# A helical minibinder against a UPF0102 protein from Rikenellaceae

A tryptophan at the very end of the target chain was the most distinctive residue of this binding site, lying beside a patch of nonpolar side chains and an arginine-rich helix. The target was the UPF0102 protein AL1_13060 from Rikenellaceae, and the binder was a helical miniprotein of 88 residues. All structures and binding effects described here were computed, and none was measured.

Target sequence: MTAAAETGRAGERAATEYLRRAGYEICALNWRQGRYELDIVACREGVLHFVEVKTRRSGSLTPPEAAATQRKFRALSRAAACYLRTVGWEGEVQFDLAAAEAAADGSVRVELIENALEYNW

Starting binder sequence: MSVFDEIRRLLRRYTGRADNFIRFFAALLEEADSAEEFAEEIVVVLRINGLRGAIEEFIEFYEENAGRFEALFEEAQERRRRRRRRRQ

A model of the two together, with the target as the first chain:
Amino acid sequence: MTAAAETGRAGERAATEYLRRAGYEICALNWRQGRYELDIVACREGVLHFVEVKTRRSGSLTPPEAAATQRKFRALSRAAACYLRTVGWEGEVQFDLAAAEAAADGSVRVELIENALEYNW
Amino acid sequence: MSVFDEIRRLLRRYTGRADNFIRFFAALLEEADSAEEFAEEIVVVLRINGLRGAIEEFIEFYEENAGRFEALFEEAQERRRRRRRRRQ
Repeated sequence: MTAAAETGRAGERAATEYLRRAGYEICALNWRQGRYELDIVACREGVLHFVEVKTRRSGSLTPPEAAATQRKFRALSRAAACYLRTVGWEGEVQFDLAAAEAAADGSVRVELIENALEYNW
Repeated sequence: MSVFDEIRRLLRRYTGRADNFIRFFAALLEEADSAEEFAEEIVVVLRINGLRGAIEEFIEFYEENAGRFEALFEEAQERRRRRRRRRQ
């Protein structure tokens, strides 16, 4: 397992814990069907949240960048459509970004940015 | 009036960002596997952006205009074929 993969897993675990503490019910983690992938699917107050996790190390000079943001959002939209069809969810949905920062001491800080897709249109 | 023009008109009743959504939908069309899948993806985008009021209206539009959506998809497929030939 590479250092980048370990950092990414730590970010995902921290984001999941953050969401649980904030009252979200976790519906799926690392959901896959064919080529479709969703990091976290969570529900709170009748809204289903598709949460993408972006993890970086503290002190990195290269911030997370969504240079292929539209391509990524198209992929997420297609994956979300597949998920919604599979589980039959008819309620509200939302796309969020969990920005995770991993420190050298192993701690991870999480910021949840709700409706992150609206800023990239 | 084109399909996209009519969708834009529909969306303007619900959001000030209709042109942004139309650009996004045009990109979805270029990667769609069928006209039906394209329409389903539009519904999802409307849901994840909080435009639930537009969904019922869009579904009615699609159902009344399925042939126009098929034609739109066929045009997109032809564009993909031309792009592949130019790259060779």

In the starting model, binder helix 2 set N20, F21 and F24 against that tryptophan, W121. Binder helix 3 ran past the target's A81 toward V93 and F95, while acidic binder residues paired with the target's R74, R78 and R85. Every substitution below was made in the binder, and each variant was compared with the parent sequence, meaning the best design up to that point.

## The terminal tryptophan and the polar rim

The variant combining R17->L, N20->F, F24->L and E41->Q was a poorer predicted binder. It could not be placed reliably on the target. In the parent, binder N20 and F24 had rested on the target's W121, F24 had also reached F73 and R74, and binder E41 had formed a salt bridge with target R78. Loop residue R17 had only grazed the site. With aromatic packing and charge altered together, no single cause could be assigned.

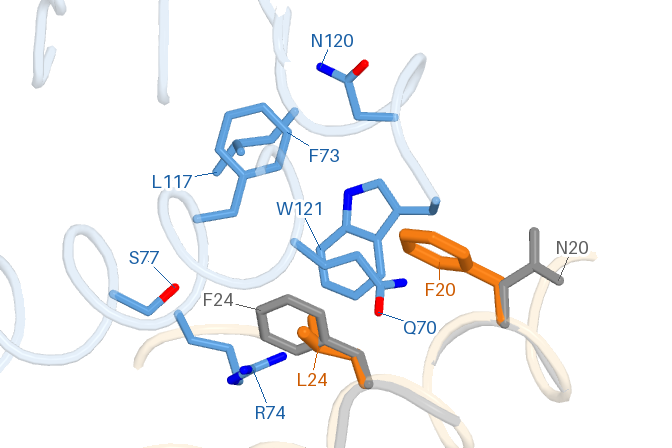
F24->L and N20->F overlaid on the parent pose near target F73, R74 and W121, with old side chains in gray, new ones in orange and target residues in blue. Here and below, any dashes link polar atoms that lie close in one sampled model; the text follows the consensus of the predictions, so the two can differ.

E31->Y, in helix 2, gave a predicted loss. The glutamate had formed a salt bridge with the target's R74, and with tyrosine there the binding mode was uncertain. A neutral ring probably made a poor replacement for a carboxylate beside this arginine.

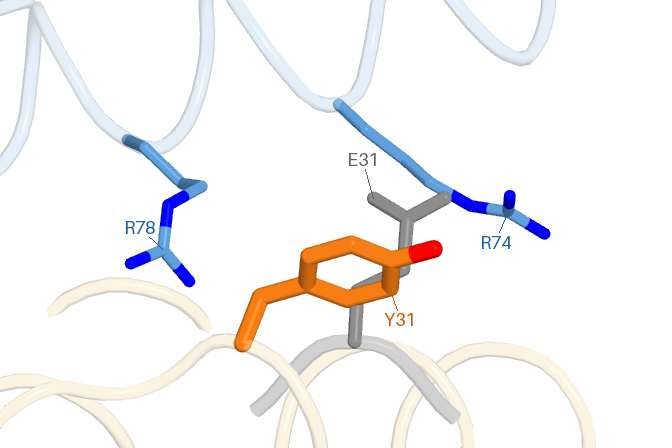
E31->Y beside target R74 and R78.

Together, N20->L, R47->N and R52->Q were predicted to be deleterious. Binder R47, in helix 3, had hydrogen-bonded to the backbone of the target's W89 and G91, binder R52 had paired with target E92, and N20 had touched W121. No dependable complex emerged. Shorter, neutral amides may have been unable to hold this edge of the site, though the effects were not separated.

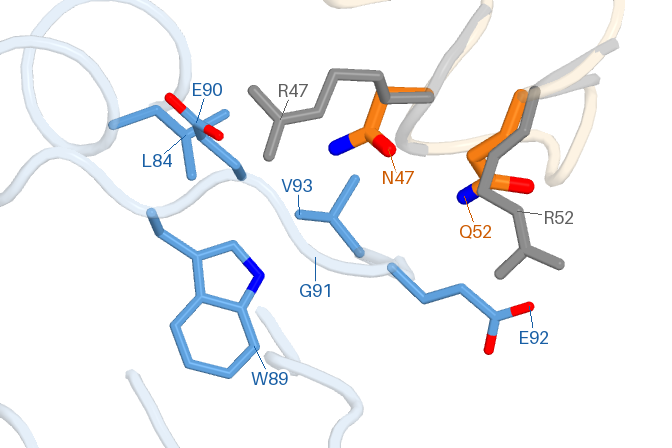
R47->N and R52->Q overlaid on the parent pose near target W89, G91, E92 and V93.

R17->Q, F21->I, N49->L and E74->R produced a predicted gain. The clearest change was in helix 3, where asparagine 49 had only brushed the target and leucine now packed against its L117 and E118. Binder F24 also reached L117. Binder I21 kept the contact with W121, Q17 stayed marginal, and binder position 74 remained off the interface. Added nonpolar contact was a plausible explanation, although L49 was not tested alone. This variant became the parent sequence.

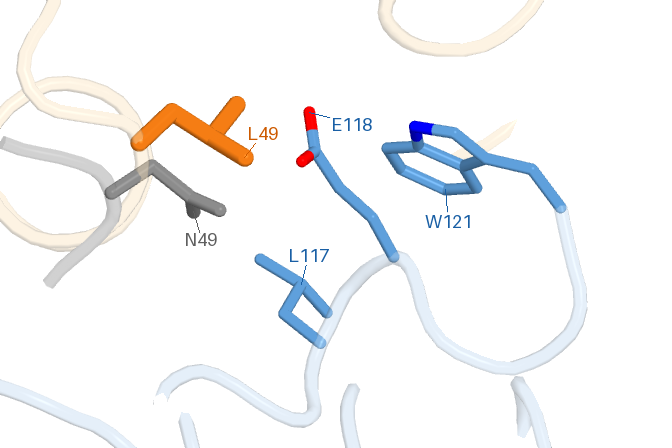
N49->L beside target L117, E118 and W121.

N20->Q was predicted to be neutral. The longer amide made no lasting contact with the target's W121, and binder F24 and L49 lost their contacts with target L117 and E118, respectively. These contacts therefore seemed dispensable here. The parent kept N20.

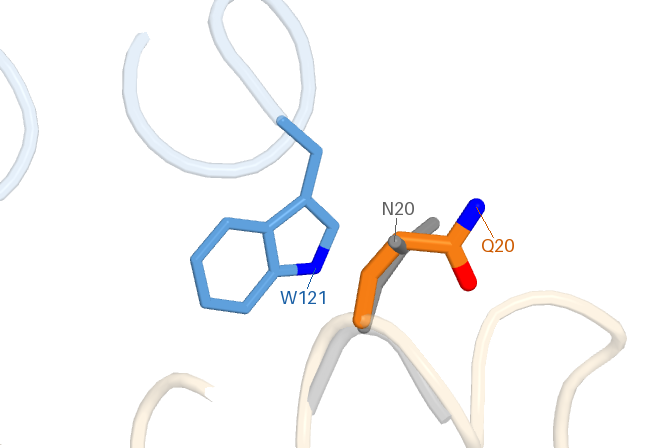
N20->Q near target W121.

## The arginine face and the adjoining strands

Shortening the helix 3 glutamate, E41->D, was predicted to destabilize the complex. In this parent, E41 had packed against the target's R78 without forming a salt bridge. Aspartate did form one, while binder E31 exchanged its own bridge to R78 for a backbone hydrogen bond. The arginine thus appeared to have changed partners with no net benefit.

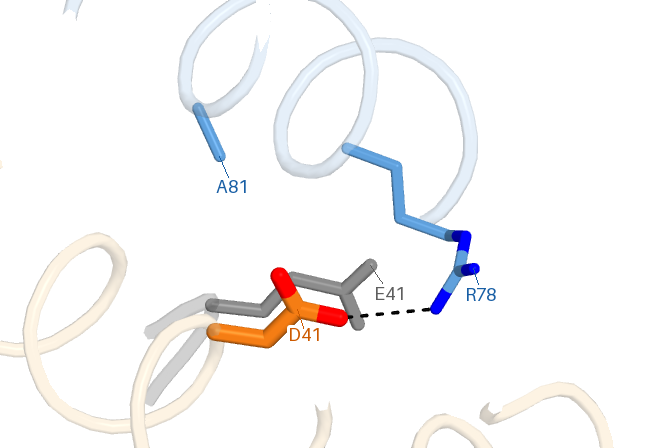
E41->D beside target R78 and A81.

A large predicted loss followed F24->L, D33->W and E37->V, and the model no longer settled on a binding mode. Binder F24 had been central, touching the target's Q70, F73, R74, L117 and W121. Binder D33, in the loop between helices 2 and 3, had paired with target R35, whereas E37 had been peripheral. Losing the ring, losing two negative charges near a basic surface, or both could have been responsible.

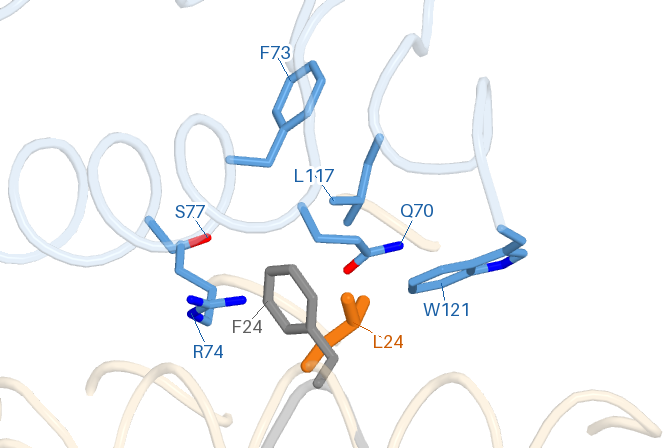
F24->L overlaid on the parent pose among target F73, R74, L117 and W121.

I48->T alone was predicted to be strongly deleterious. The isoleucine, in helix 3, had lain against the target's strand residues V93 and F95, and the threonine variant had no reliable pose. One likely reason was that a hydroxyl group facing this nonpolar patch would give up water without finding a hydrogen-bond partner.

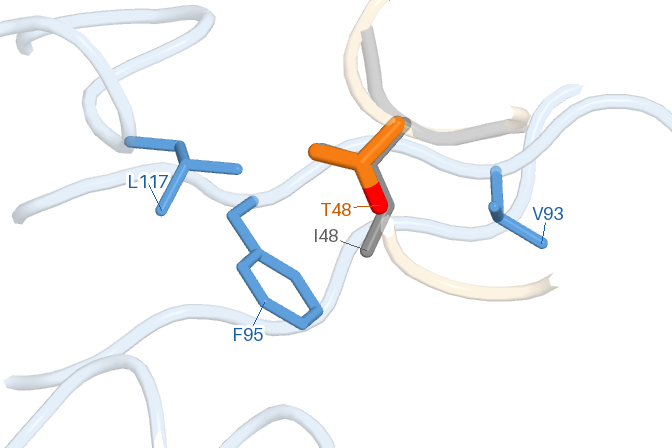
I48->T overlaid on the parent pose near target V93, F95 and L117.

The charge reversal E41->R was expected to give a weaker binder. The arginine still packed on the target's R78 and added a hydrogen bond to the backbone of R74, but it brought its positive charge close to that of R78. Binder D33 gained a salt bridge to R78 as E31 lost one. Repulsion probably outweighed the new contacts.

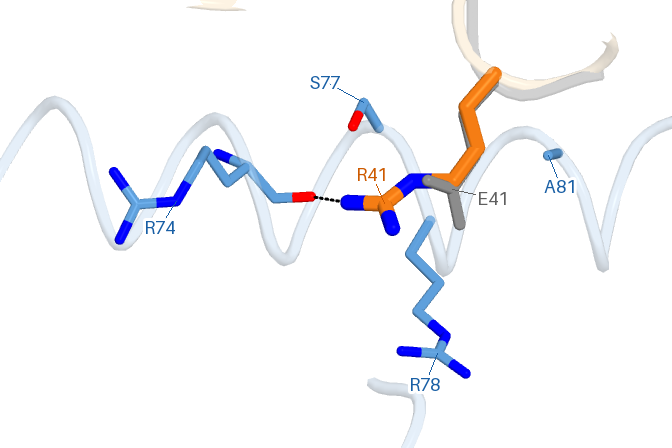
E41->R among target R74, S77 and R78.

At the same position, E41->T brought a large predicted gain. Threonine packed against the target's S77 as well as R78. Around R78, binder L28 gained packing, D33 gained a salt bridge, and E31 traded its bridge for a backbone hydrogen bond. The D33 and E31 changes had also accompanied E41->R, so they were unlikely to be the whole explanation. A compact, uncharged side chain seemed to fit best against the target helix, and T41 entered the parent sequence.

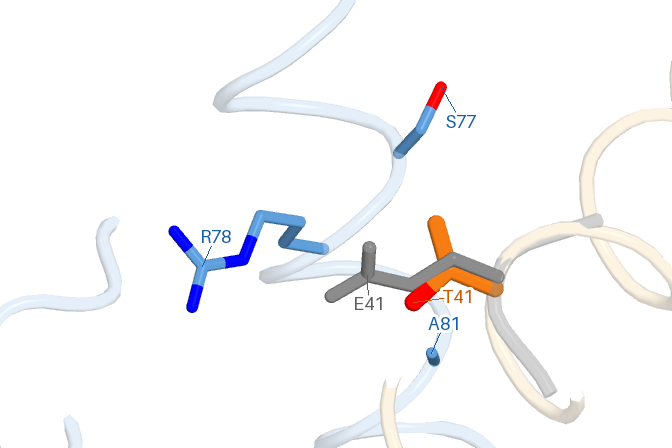
E41->T beside target S77, R78 and A81.

## Packing along helices 2 and 3

G16->R, T41->S, I48->V and L49->A left predicted binding essentially unchanged. Binder S41 and A49 made only glancing contact, V48 kept the target's F95 but lost V93, and loop position 16 stayed away from the target. Binder V44 shifted from target L84 to F95 and binder E37 hydrogen-bonded to target Y36, which may have compensated. Valine is about the size of threonine, so its tolerance here suggested that polarity had been the trouble with I48->T. The parent was retained.

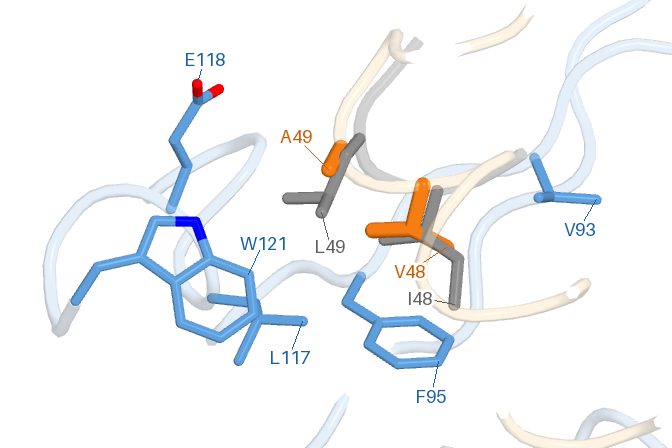
I48->V and L49->A near target V93, F95, L117 and W121.

The variant with A27->F, L28->M and L49->R was a poorer predicted binder. Several contacts were new: binder F27 reached the target's Q70 and R71, and binder R49 and E30 formed salt bridges with target E118 and R74, respectively. However, M28 no longer touched target R78, both position 49 and F24 lost target L117, and V44 lost target L84. The added ion pairs may not have repaid the lost packing.

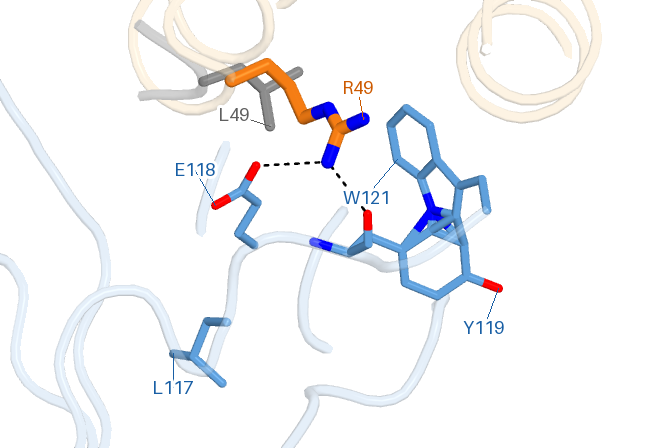
L49->R beside target L117, E118 and W121.

F24->L, E31->W and I48->H were predicted to destabilize the complex severely, and no credible pose was found. The substitutions removed the binder's central ring, took away the acid paired with the target's R74, and put a polar side chain where isoleucine had met target V93 and F95. Changes at 31 and 48 had each been unfavorable alone, so the share due to L24 remained unknown.

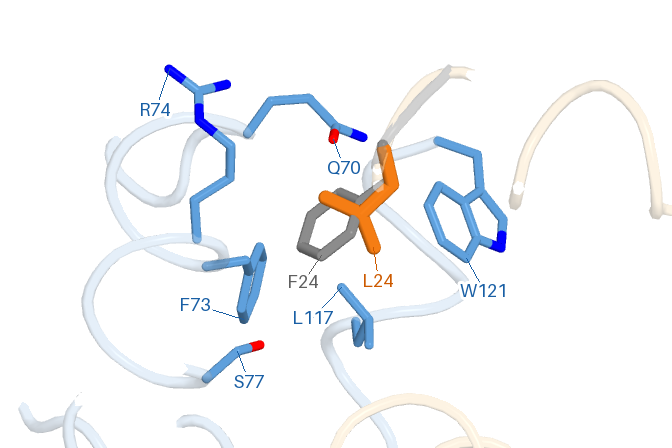
F24->L overlaid on the parent pose near target Q70, F73, R74 and W121.

With L28->N, E40->Y and V44->F came a predicted loss. Valine 44 had touched the target's A81 and L84, and phenylalanine extended this to F50, S77 and A80. Binder N28 added a hydrogen bond to the backbone of target R74. Against that, Y40 merely packed on target R85 where glutamate had formed a salt bridge, and binder N20 and D33 lost their links to target W121 and R78. The missing bridge or a shift forced by the larger ring may have mattered more than the wider contact.

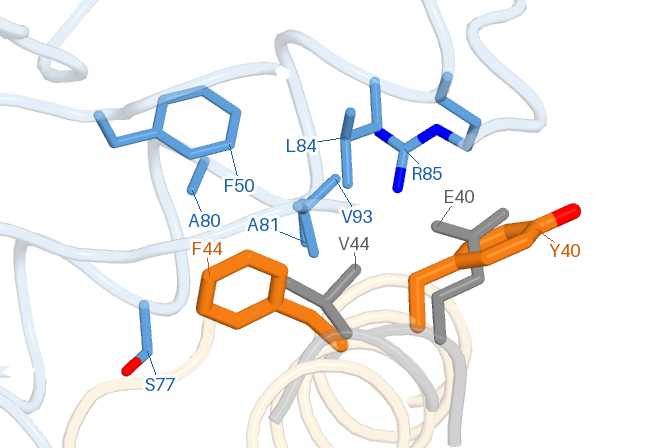
V44->F and E40->Y near target F50, A81, L84 and R85.

## The edges and center of the site

E40->K was predicted to be deleterious. It replaced the salt bridge between binder helix 3 and the target's R85 with two positive charges close together, and binder L49 lost contact with target W121. This single substitution supported the inference that R85 favored an acidic partner.

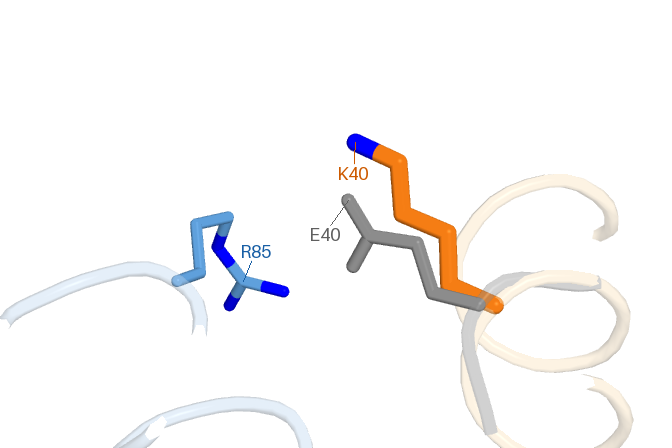
E40->K beside target R85.

L28->M, E31->K and E37->D were expected to give a much weaker binder. In the parent, binder L28 had packed on the target's R74 and R78, while binder E31 and E37 had formed salt bridges with R74 and R78, respectively. The variant's placement was too uncertain to interpret. A lysine facing these arginines was the most obvious suspect, although it was not isolated.

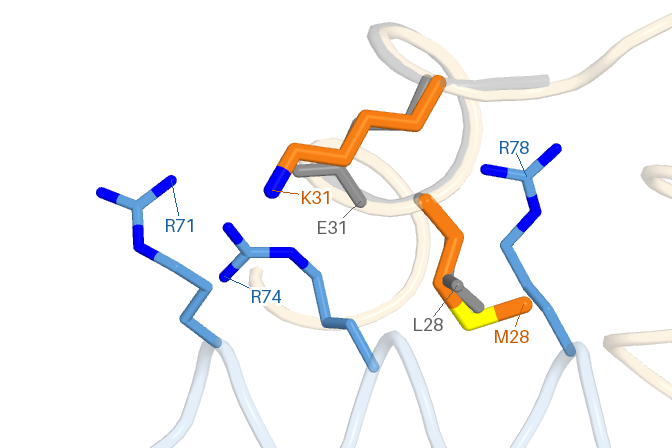
E31->K and L28->M overlaid on the parent pose near target R71, R74 and R78.

R47->P gave a predicted loss. The arginine had hydrogen-bonded to the backbone of the target's W89 and G91 and packed on E90, whereas proline made no persistent contact. Binder I48 and L49 picked up target F73, but F24 and L49 lost target L117 and E118, respectively. Besides removing the hydrogen-bond donor, proline may have distorted helix 3.

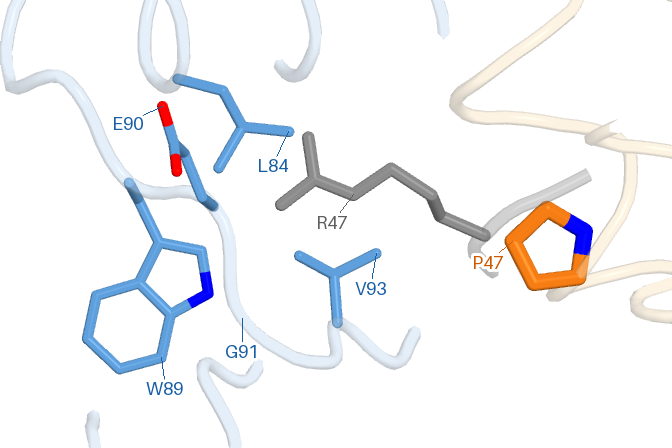
R47->P near target W89, E90 and G91.

F24->Y, I48->G and R86->A were predicted to stabilize the complex. Tyrosine kept the ring against the target's R74, L117 and W121, gave up packing on Q70 and F73, and added hydrogen bonds to S77 and the backbone of F73 and R74. Binder G48 hardly reached target V93 and F95, but binder V44 now packed on F95. Position 86 lay off the interface. The new hydrogen bonds were a plausible source of the gain, though no substitution was tested alone, and bulk at 48 was evidently not required in this context. All three were carried forward.

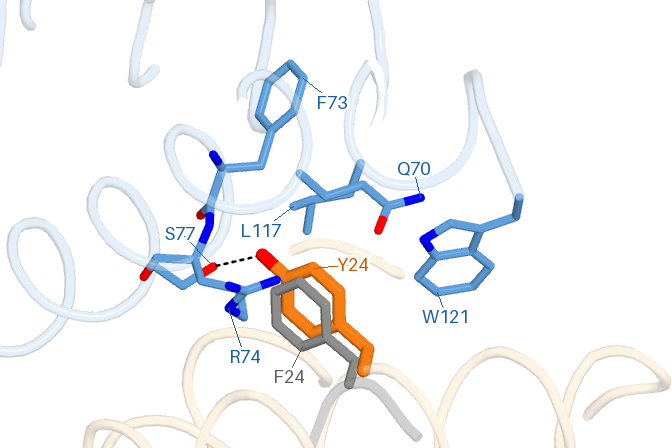
F24->Y among target F73, R74, S77, L117 and W121.

## The interface as a whole

That variant was the best overall, a far better predicted binder than the starting design, with a confidently modelled interface. It carried R17->Q, F21->I, F24->Y, E41->T, I48->G, N49->L, E74->R and R86->A.

Final binder sequence: MSVFDEIRRLLRRYTGQADNIIRYFAALLEEADSAEEFAETIVVVLRGLGLRGAIEEFIEFYEENAGRFEALFREAQERRRRRRRARQ

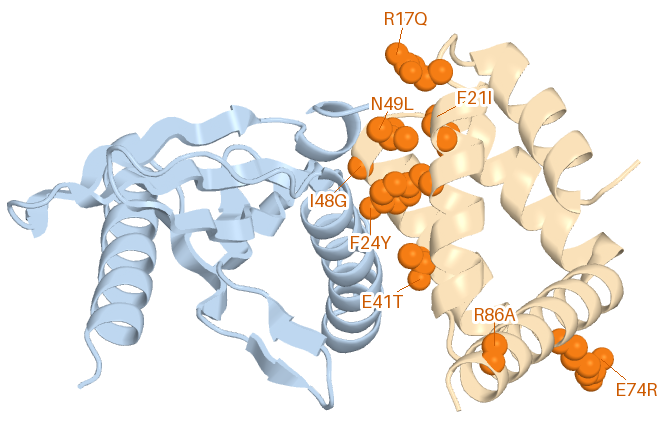
The whole final complex, with the target in pale blue, the binder in pale orange and side chains that differ from the start as orange spheres.

The predictions favored an aromatic residue at binder position 24, against the target's R74, L117 and W121, with tyrosine also able to hydrogen-bond to S77. Every variant with leucine there fared poorly, though each carried other substitutions. Binder Q17, N20, I21 and L49 completed the packing around W121, and N20 and L49 appeared more replaceable than the ring.

Along the target's basic face, the predictions favored acids at binder 31 and 40, opposite R74 and R85, with D33 and E37 also pairing with R78. Position 41 did best with a small, uncharged threonine against S77 and R78, the clearest predicted gain from a single substitution. The best design also kept L28 against R74 and R78, V44 against A81, L84 and F95, and R47 bonded to the backbone of W89 and G91.

The predictions argued against positive charges facing the target's arginines, proline at 47, and polar side chains at 48, where isoleucine, valine and glycine all appeared in well-performing designs. Extra contacts were no assurance of a predicted gain, especially when they displaced existing packing or charge pairs.